# Fitting a minibinder to a phosphohydrolase

This site on a putative phosphohydrolase from Bacillaceae poses a mixed chemical problem. Oily side chains lie among charged groups and exposed backbone, so a binder has to cover the greasy parts while giving any polar group it buries a substitute for water. All structures and outcomes here are a model's predictions, plausible but never measured.

The target sequence: MERVDVVYSFAEENNILMVKNKKNQSWTLPGGKVEAGESLTEAAAREMKEETGYGIQPLDILAVNEAVISSEHVYFIVFRARITDRPDAITFDENIVEAKWVPLHEADRLLSVFHPNGIMHWLNREGAEYHHEGKK

The starting binder, 79 residues long: KRYRARITKYNANTGEEVAEYYLSENGISTDSSEFTSSSKEEIEIRGYGGIGWLDKYYSSSSDDDDDDYDFELTIEEVN

Here is the predicted structure of the unmutated complex.
């Protein structure tokens, strides 16, 4: 069974950076599928830049969700992210219709389907360490 | 009166239904194990959240990615 990784970035500065996807008008954290040749953190940074124009440093892992979708083993990984570069104006790729700094309690509700214990504890607890060991 | 969400996946090119998902305690599932609520708003928010997750899985990659599937949310009473 093939493996697919999808990464999301949780960037918090009082509010939470979220994107509204063009297809089906859904709100999510910035993110997307890891491409061939990328590390998880490279994909997270690339997707954030494409979807919002922000540069980030991905940090610790806040959550991992596992599923089987279409005969693929899928891991959804949420990274805590520190903003490192800010656009003059938020820019979108063709798949995003809006990017917005969403109030924390609203973001908590929007993300509740996959994070039933809430996201509030991400603000005051360390996640799991992430280390990219490179090619072996 | 309680509600559940059903997410229907369609082949975007043919319009044929190819899968159904239901809310679960910690996501979505093709099983009929279900999350229900007396709050229709809560069910709606979680349903669209599930669609967003599926969108990221199906739409992110190279140029020919993407739009093989569409999703529709249906909210149902379960009494």
């Amino acid at each position: 069974m093939e493996r697919v990784d999808v990464v999301y970035s949780f960037a918090e500065e009082n509010n939470i950076l979220m994107v509204k996807n063009k297809k089906n008008q859904s709100w999510t954290l910035p993110g997307g599928k890891v491409e061939a040749g990328e590390s998880l953190t490279e994909a997270a940074a690339r997707e954030m830049k494409e979807e919002t124009g922000y540069g980030i440093q991905p940090l610790d892992i806040l959550a991992v969700n596992e599923a089987v979708i279409s005969s693929e083993h899928v891991y959804f990984i949420v990274f805590r992210a520190r903003i490192t570069d800010r656009p003059d104006a938020i820019t979108f790729d063709e798949n995003i219709v809006e990017a917005k700094w969403v109030p924390l309690h609203e973001a908590d509700r929007l993300l509740s389907v996959f994070h039933p214990n809430g996201i509030m504890h991400w603000l005051n607890r360390e996640g799991a360490e992430y280390h990219h060991e490179g090619k072996k | 009166k309680r509600y559940r969400a059903r997410i229907t996946k369609y082949n975007a090119n043919t319009g044929e239904e190819v899968a159904e998902y239901y809310l679960s305690e910690n996501g979505i599932s093709t099983d009929s194990s279900e999350f229900t609520s007396s709050s229709k708003e809560e069910i709606e928010i979680r349903g669209y959240g599930g669609i967003g997750w599926l969108d990221k899985y199906y739409s992110s990659s190279s140029d020919d990615d993407d739009d093989d599937y569409d999703f529709e949310l249906t909210i149902e009473e379960v009494n």

Each variant makes one replacement in the running best, which begins as this starting binder.

## 1. I45->F

Binder I45, on the helix, rests against target R109 and L110. How does phenylalanine here stack up against the running best? Behind it in predicted binding. The model finds no convincing placement for this variant, so the idea that the ring is too bulky remains a guess.

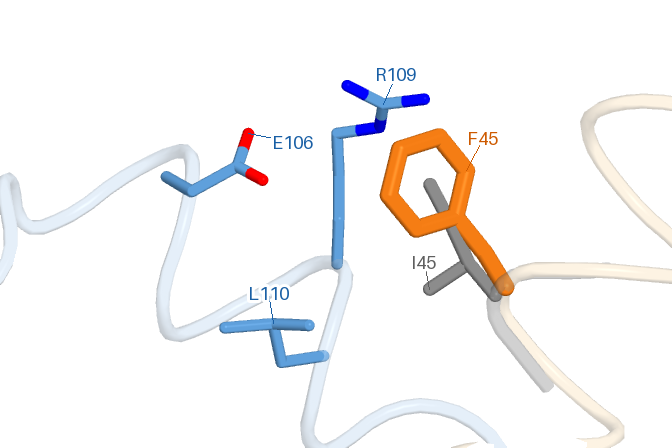
I45->F near target E106, R109 and L110, with the old side chain gray, the new one orange and target residues blue. Dashes in these pictures mark polar contacts in a single prediction; the text goes by what most predictions agree on, which may be fewer bonds.

## 2. N26->A

Binder N26, in a loop, grazes target N65, V113, F114 and P116. What is the net effect of alanine? Essentially none on predicted binding, so N26 stays. Alanine settles against target P116, suggesting that the amide is dispensable.

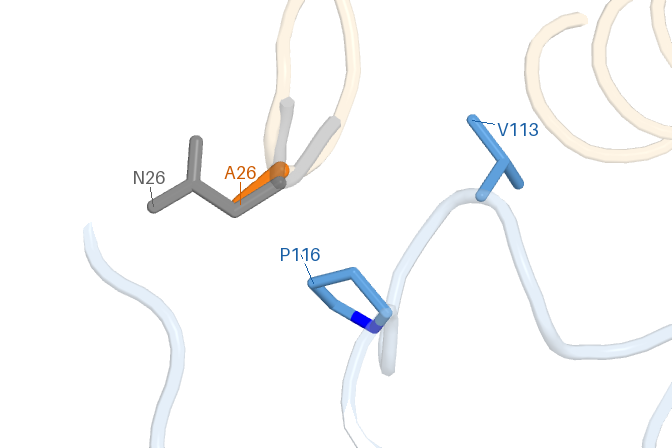
N26->A beside target V113 and P116.

## 3. D67->E

Binder D67 sits in a loop with no lasting target contact. Is D67->E something I'd regret ordering? Not really: modelled binding is about the same, and D67 stays. The longer glutamate finds no steady partner either.

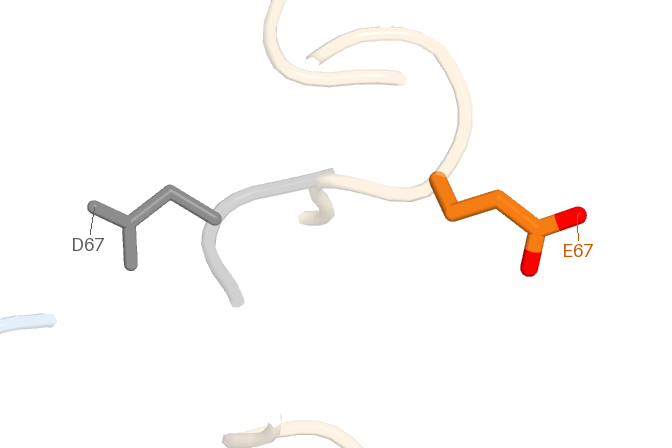
D67->E, with the old binder laid onto the new pose and no target residue close enough to draw.

## 4. D55->L

On the binder helix, D55 hydrogen-bonds to target N24. How does leucine compare? Roughly level in predicted binding, and it is not kept. Leucine leans on target N21 and K23, while binder K56 loses its hydrogen bond to N21. The new packing may offset the lost polar contacts.

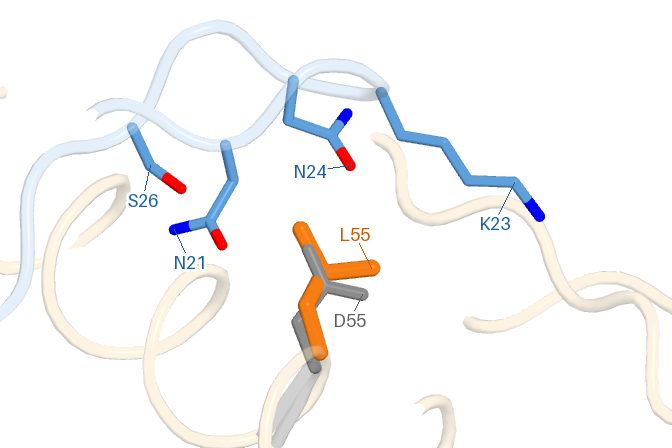
D55->L among target N21, K23, N24 and S26.

## 5. G50->W

Binder G50, in the helix, lies just within reach of target V113 and F114. What does tryptophan do overall? It brings a predicted loss in binding. No reliable bound arrangement emerges, perhaps because the helix passes too close to the target to admit such a large ring.

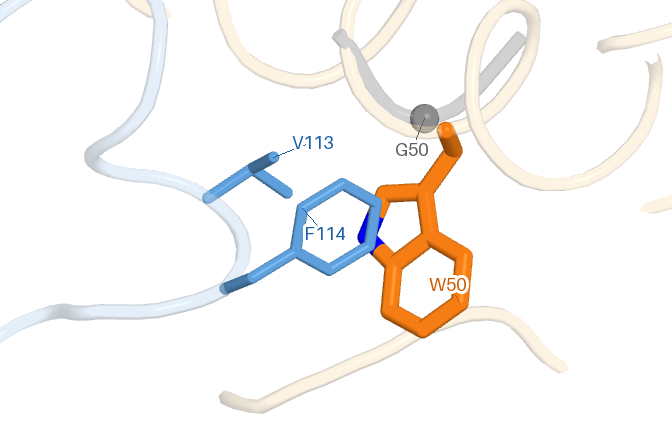
G50->W next to target V113 and F114.

## 6. D70->W

Binder D70, on the third strand, forms a salt bridge with target K23. Would I regret ordering D70->W? Not especially: expected binding hardly moves, and D70 stays. Tryptophan holds no steady contact, so the salt bridge probably contributes little.

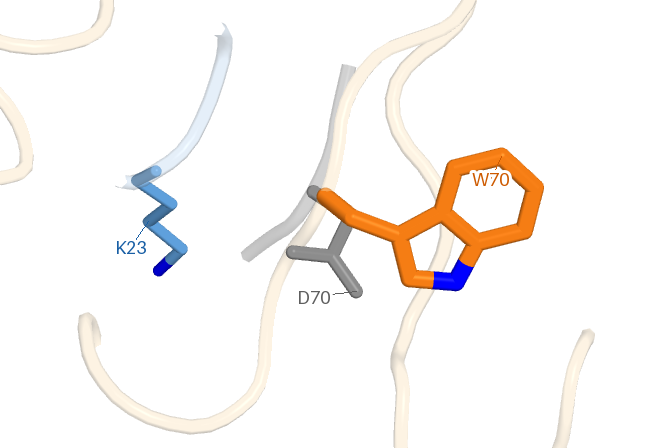
D70->W with target K23.

## 7. I28->Y

The binder's loop residue I28 brushes target F114. Where does tyrosine stand against the running best? Behind it on computed binding. The new ring only skims target V113, and such faint contacts do not explain the loss.

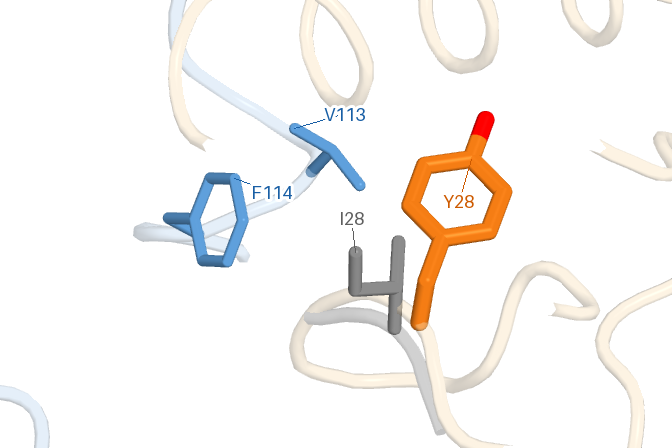
I28->Y near target V113 and F114.

## 8. R46->Y

From the binder helix, R46 lies against target S112 and V113 and hydrogen-bonds to the S112 backbone. What is the net result of tyrosine? A loss in predicted binding.

Tyrosine keeps the packing but not the hydrogen bond, and binder E41 loses its salt bridge to target R109. These losses seem to outweigh new contacts made by binder L23 and D55.

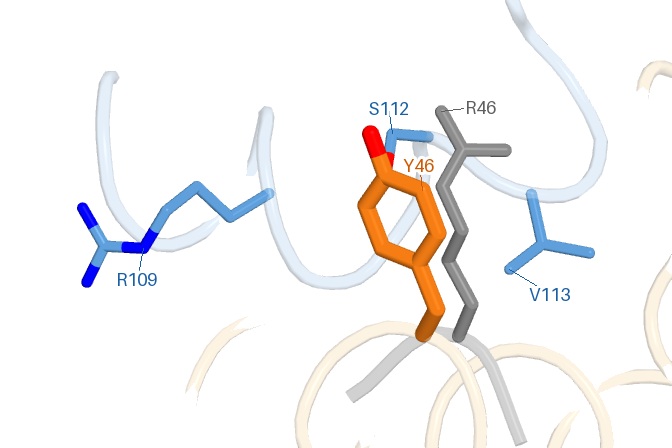
R46->Y beside target R109, S112 and V113.

## 9. D55->Q

Binder D55 still has its hydrogen bond to target N24. Is glutamine an order I'd regret? Not really: predicted binding holds about steady, so D55 remains. Glutamine only grazes target K23 and N24, and binder K56 again lets go of target N21. As with leucine, the aspartate's bond appears expendable in this design.

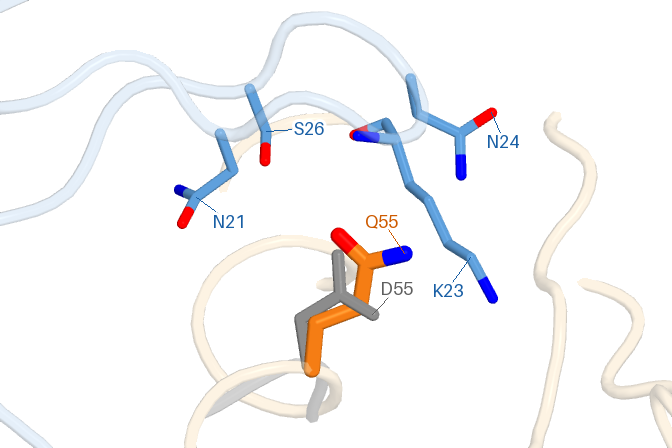
D55->Q among target N21, K23, N24 and S26.

## 10. W53->M

Binder W53 projects from the helix onto target Y8, N65, F76 and F114, a largely aromatic patch. How does methionine measure up? Far ahead in predicted binding, and this variant becomes the running best.

Methionine keeps target F76 and F114, gives up Y8 and N65, and reaches I69. Binder D55 now nestles against target N21 and N24 and bonds to the N24 backbone, although binder Y57 leaves target V4. A slim, flexible side chain probably fits this patch better than a rigid indole, letting the neighboring helix settle.

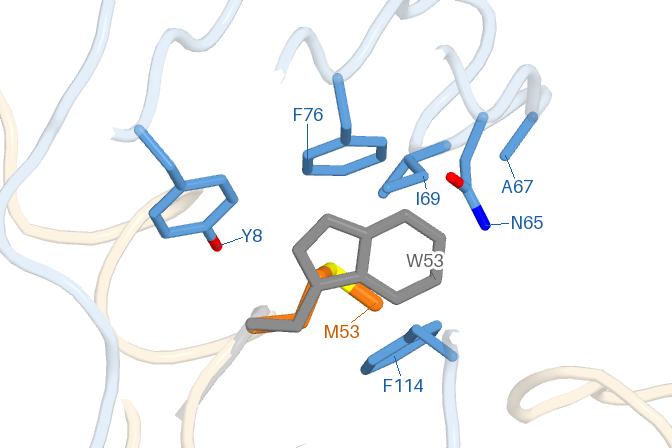
W53->M with target Y8, N65, I69, F76 and F114.

## 11. Y57->N

On the binder helix, Y57 lies against target K33, I69 and V74. It hydrogen-bonds to target E72 and the I69 backbone, and through its own backbone to K33. What is the net effect of asparagine? A large loss in predicted binding.

Asparagine finds no stable contact and the binder shifts. Despite some new contacts elsewhere, binder M53 leaves target I69, and binder G27 loses its backbone hydrogen bond to target V113. The tyrosine likely anchors the helix across a gap that asparagine cannot span.

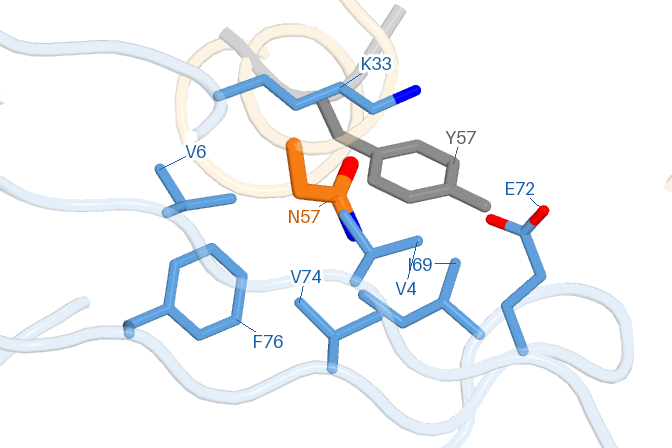
Y57->N with target K33, I69, E72 and V74.

## 12. E41->W

Binder E41, on the helix, makes a salt bridge with target R109. Would I be sorry to order E41->W? Very likely: modelled binding is far worse. Tryptophan cannot supply the negative charge, but with no trustworthy pose, lost charge and added bulk cannot be told apart as causes.

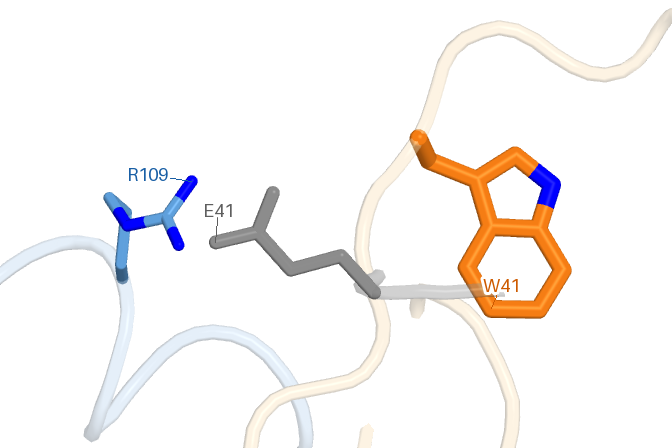
E41->W near target R109, with the variant laid onto the earlier design's pose.

## 13. K56->R

From the binder helix, K56 touches target Y8, T28 and G31, hydrogen-bonds to N21 and the G31 backbone, and pairs with E51. How does arginine fare against the running best? It falls behind in predicted binding.

Arginine keeps the links to target E51 and G31 but bonds to T28 instead of N21. Binder D55 loses some of its hold, and binder E41 loses its salt bridge. Positive charge alone seems insufficient, and the broad guanidinium group may fit less well than lysine's compact tip.

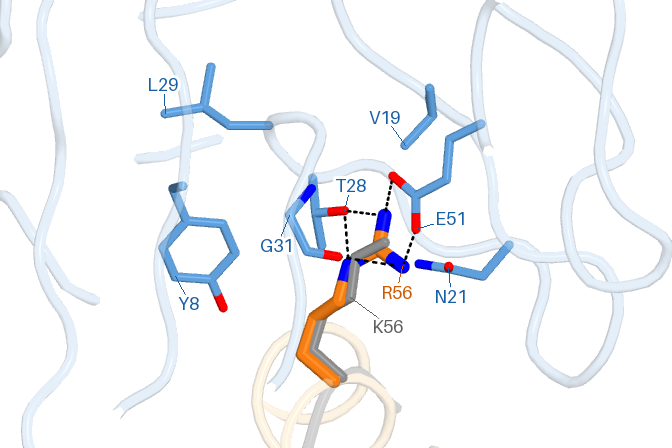
K56->R among target Y8, N21, T28, G31 and E51.

## 14. K56->Q

Binder K56 ties together target N21, G31 and E51. What does neutral glutamine do on balance? It lowers computed binding.

Glutamine hydrogen-bonds to target Y8 and T28 and to the L29 and G31 backbones, but has no salt bridge to E51. Like arginine, it misses target N21 and loosens binder D55 from target N24, suggesting that lysine supports this whole polar network.

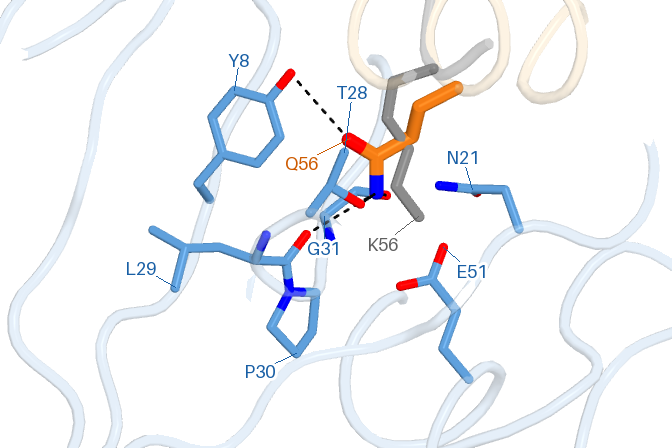
K56->Q among target Y8, N21, T28, L29, G31 and E51.

## 15. Y57->I

Binder Y57 combines packing against target K33, I69 and V74 with hydrogen bonding. Would I regret ordering isoleucine here? Probably: binding is predicted to weaken. Isoleucine reaches target V74 and F76 but makes none of tyrosine's hydrogen bonds, and binder D55 loses contacts with target N21 and N24. Oily packing apparently does only part of the job.

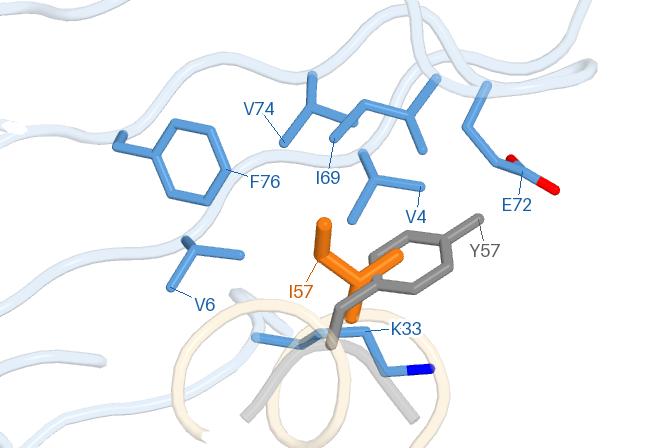
Y57->I with target K33, I69, E72, V74 and F76.

## 16. Y57->R

Among binder Y57's partners are the acidic target E72 and the oily I69 and V74. How does arginine stack up? Far behind in predicted binding. It forms no salt bridge with E72 and merely brushes target K33, while the binder shifts and its M53 leaves target I69. A flexible, charged chain seems a poor substitute for the ring on this partly greasy surface.

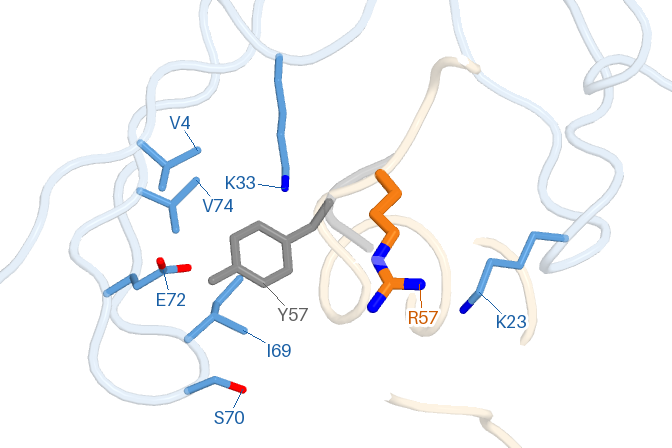
Y57->R with target K33, I69, S70, E72 and V74.

## 17. I51->L

Binder I51, in the helix, rests on target N24. What is the net effect of leucine? A gain in predicted binding, so it joins M53 in the running best.

Leucine touches the same N24, while binder F71 gains contact with target K23 and binder K56 loses contact with target T28. These small changes do not clearly explain the gain. Leucine generally suits helices better than the beta-branched isoleucine, which may contribute.

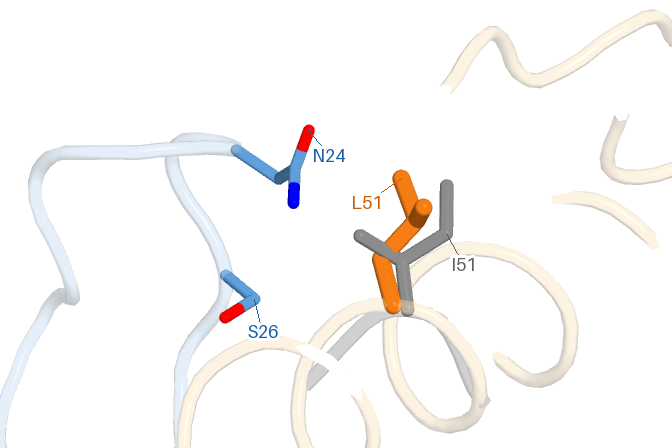
I51->L beside target N24 and S26.

## 18. N26->D

In the running best, the binder's loop residue N26 sits against target P116. Is N26->D an order I'd regret? Most likely: expected binding drops sharply.

Aspartate only skims target V113. Binder G27 loses its backbone hydrogen bond to that residue, and binder M53 loses target I69. Since alanine is tolerated here in the starting design, the likelier cause is a negative charge beside a nonpolar surface, rather than the missing amide.

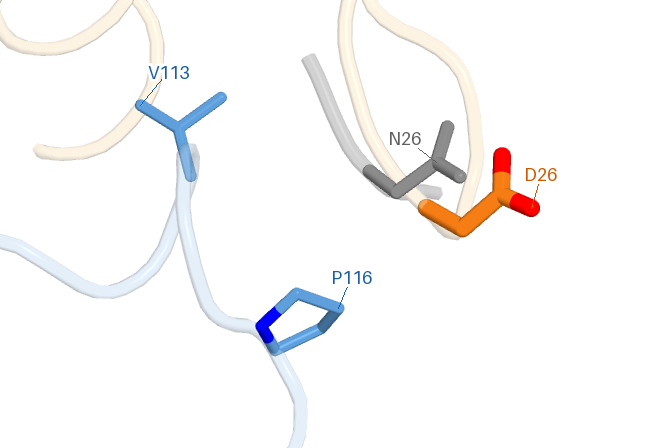
N26->D near target V113 and P116.

## What this target wants

The overall best design is W53->M/I51->L, predicted to bind far better than the start, with a confidently modelled interface.

Its sequence: KRYRARITKYNANTGEEVAEYYLSENGISTDSSEFTSSSKEEIEIRGYGGLGMLDKYYSSSSDDDDDDYDFELTIEEVN

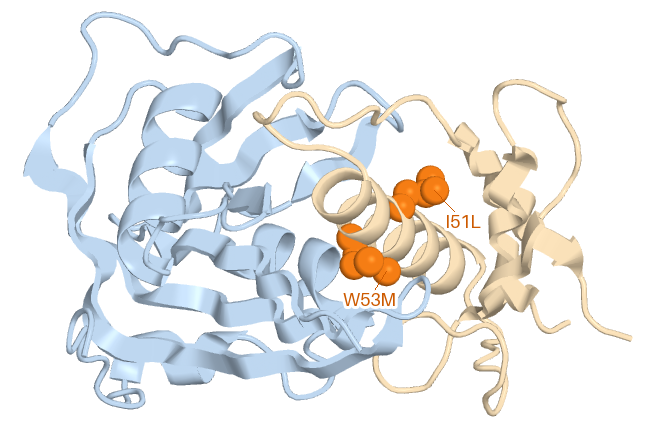
The final complex, with the target pale blue, the binder pale orange and the W53->M/I51->L side chains as orange spheres.

The predictions favor an interface carried by the binder's helix. At position 53 they prefer flexible, oily methionine to tryptophan against target I69, F76 and F114, and at 51 they prefer leucine beside target N24. Position 56 does best with lysine, linking target N21, G31 and E51. Position 57 does best with tyrosine, which both packs and hydrogen-bonds around target I69, E72 and V74.

Earlier in the helix, the predictions favor keeping binder E41 and I45 against target R109, and binder R46 against target V113. Binder positions 55, 67 and 70 tolerate the replacements tried. The model argues against large aromatic side chains at binder positions 28, 41, 45, 46 and 50, and against negative charge at 26, beside the backbone hydrogen bond that joins binder G27 to target V113.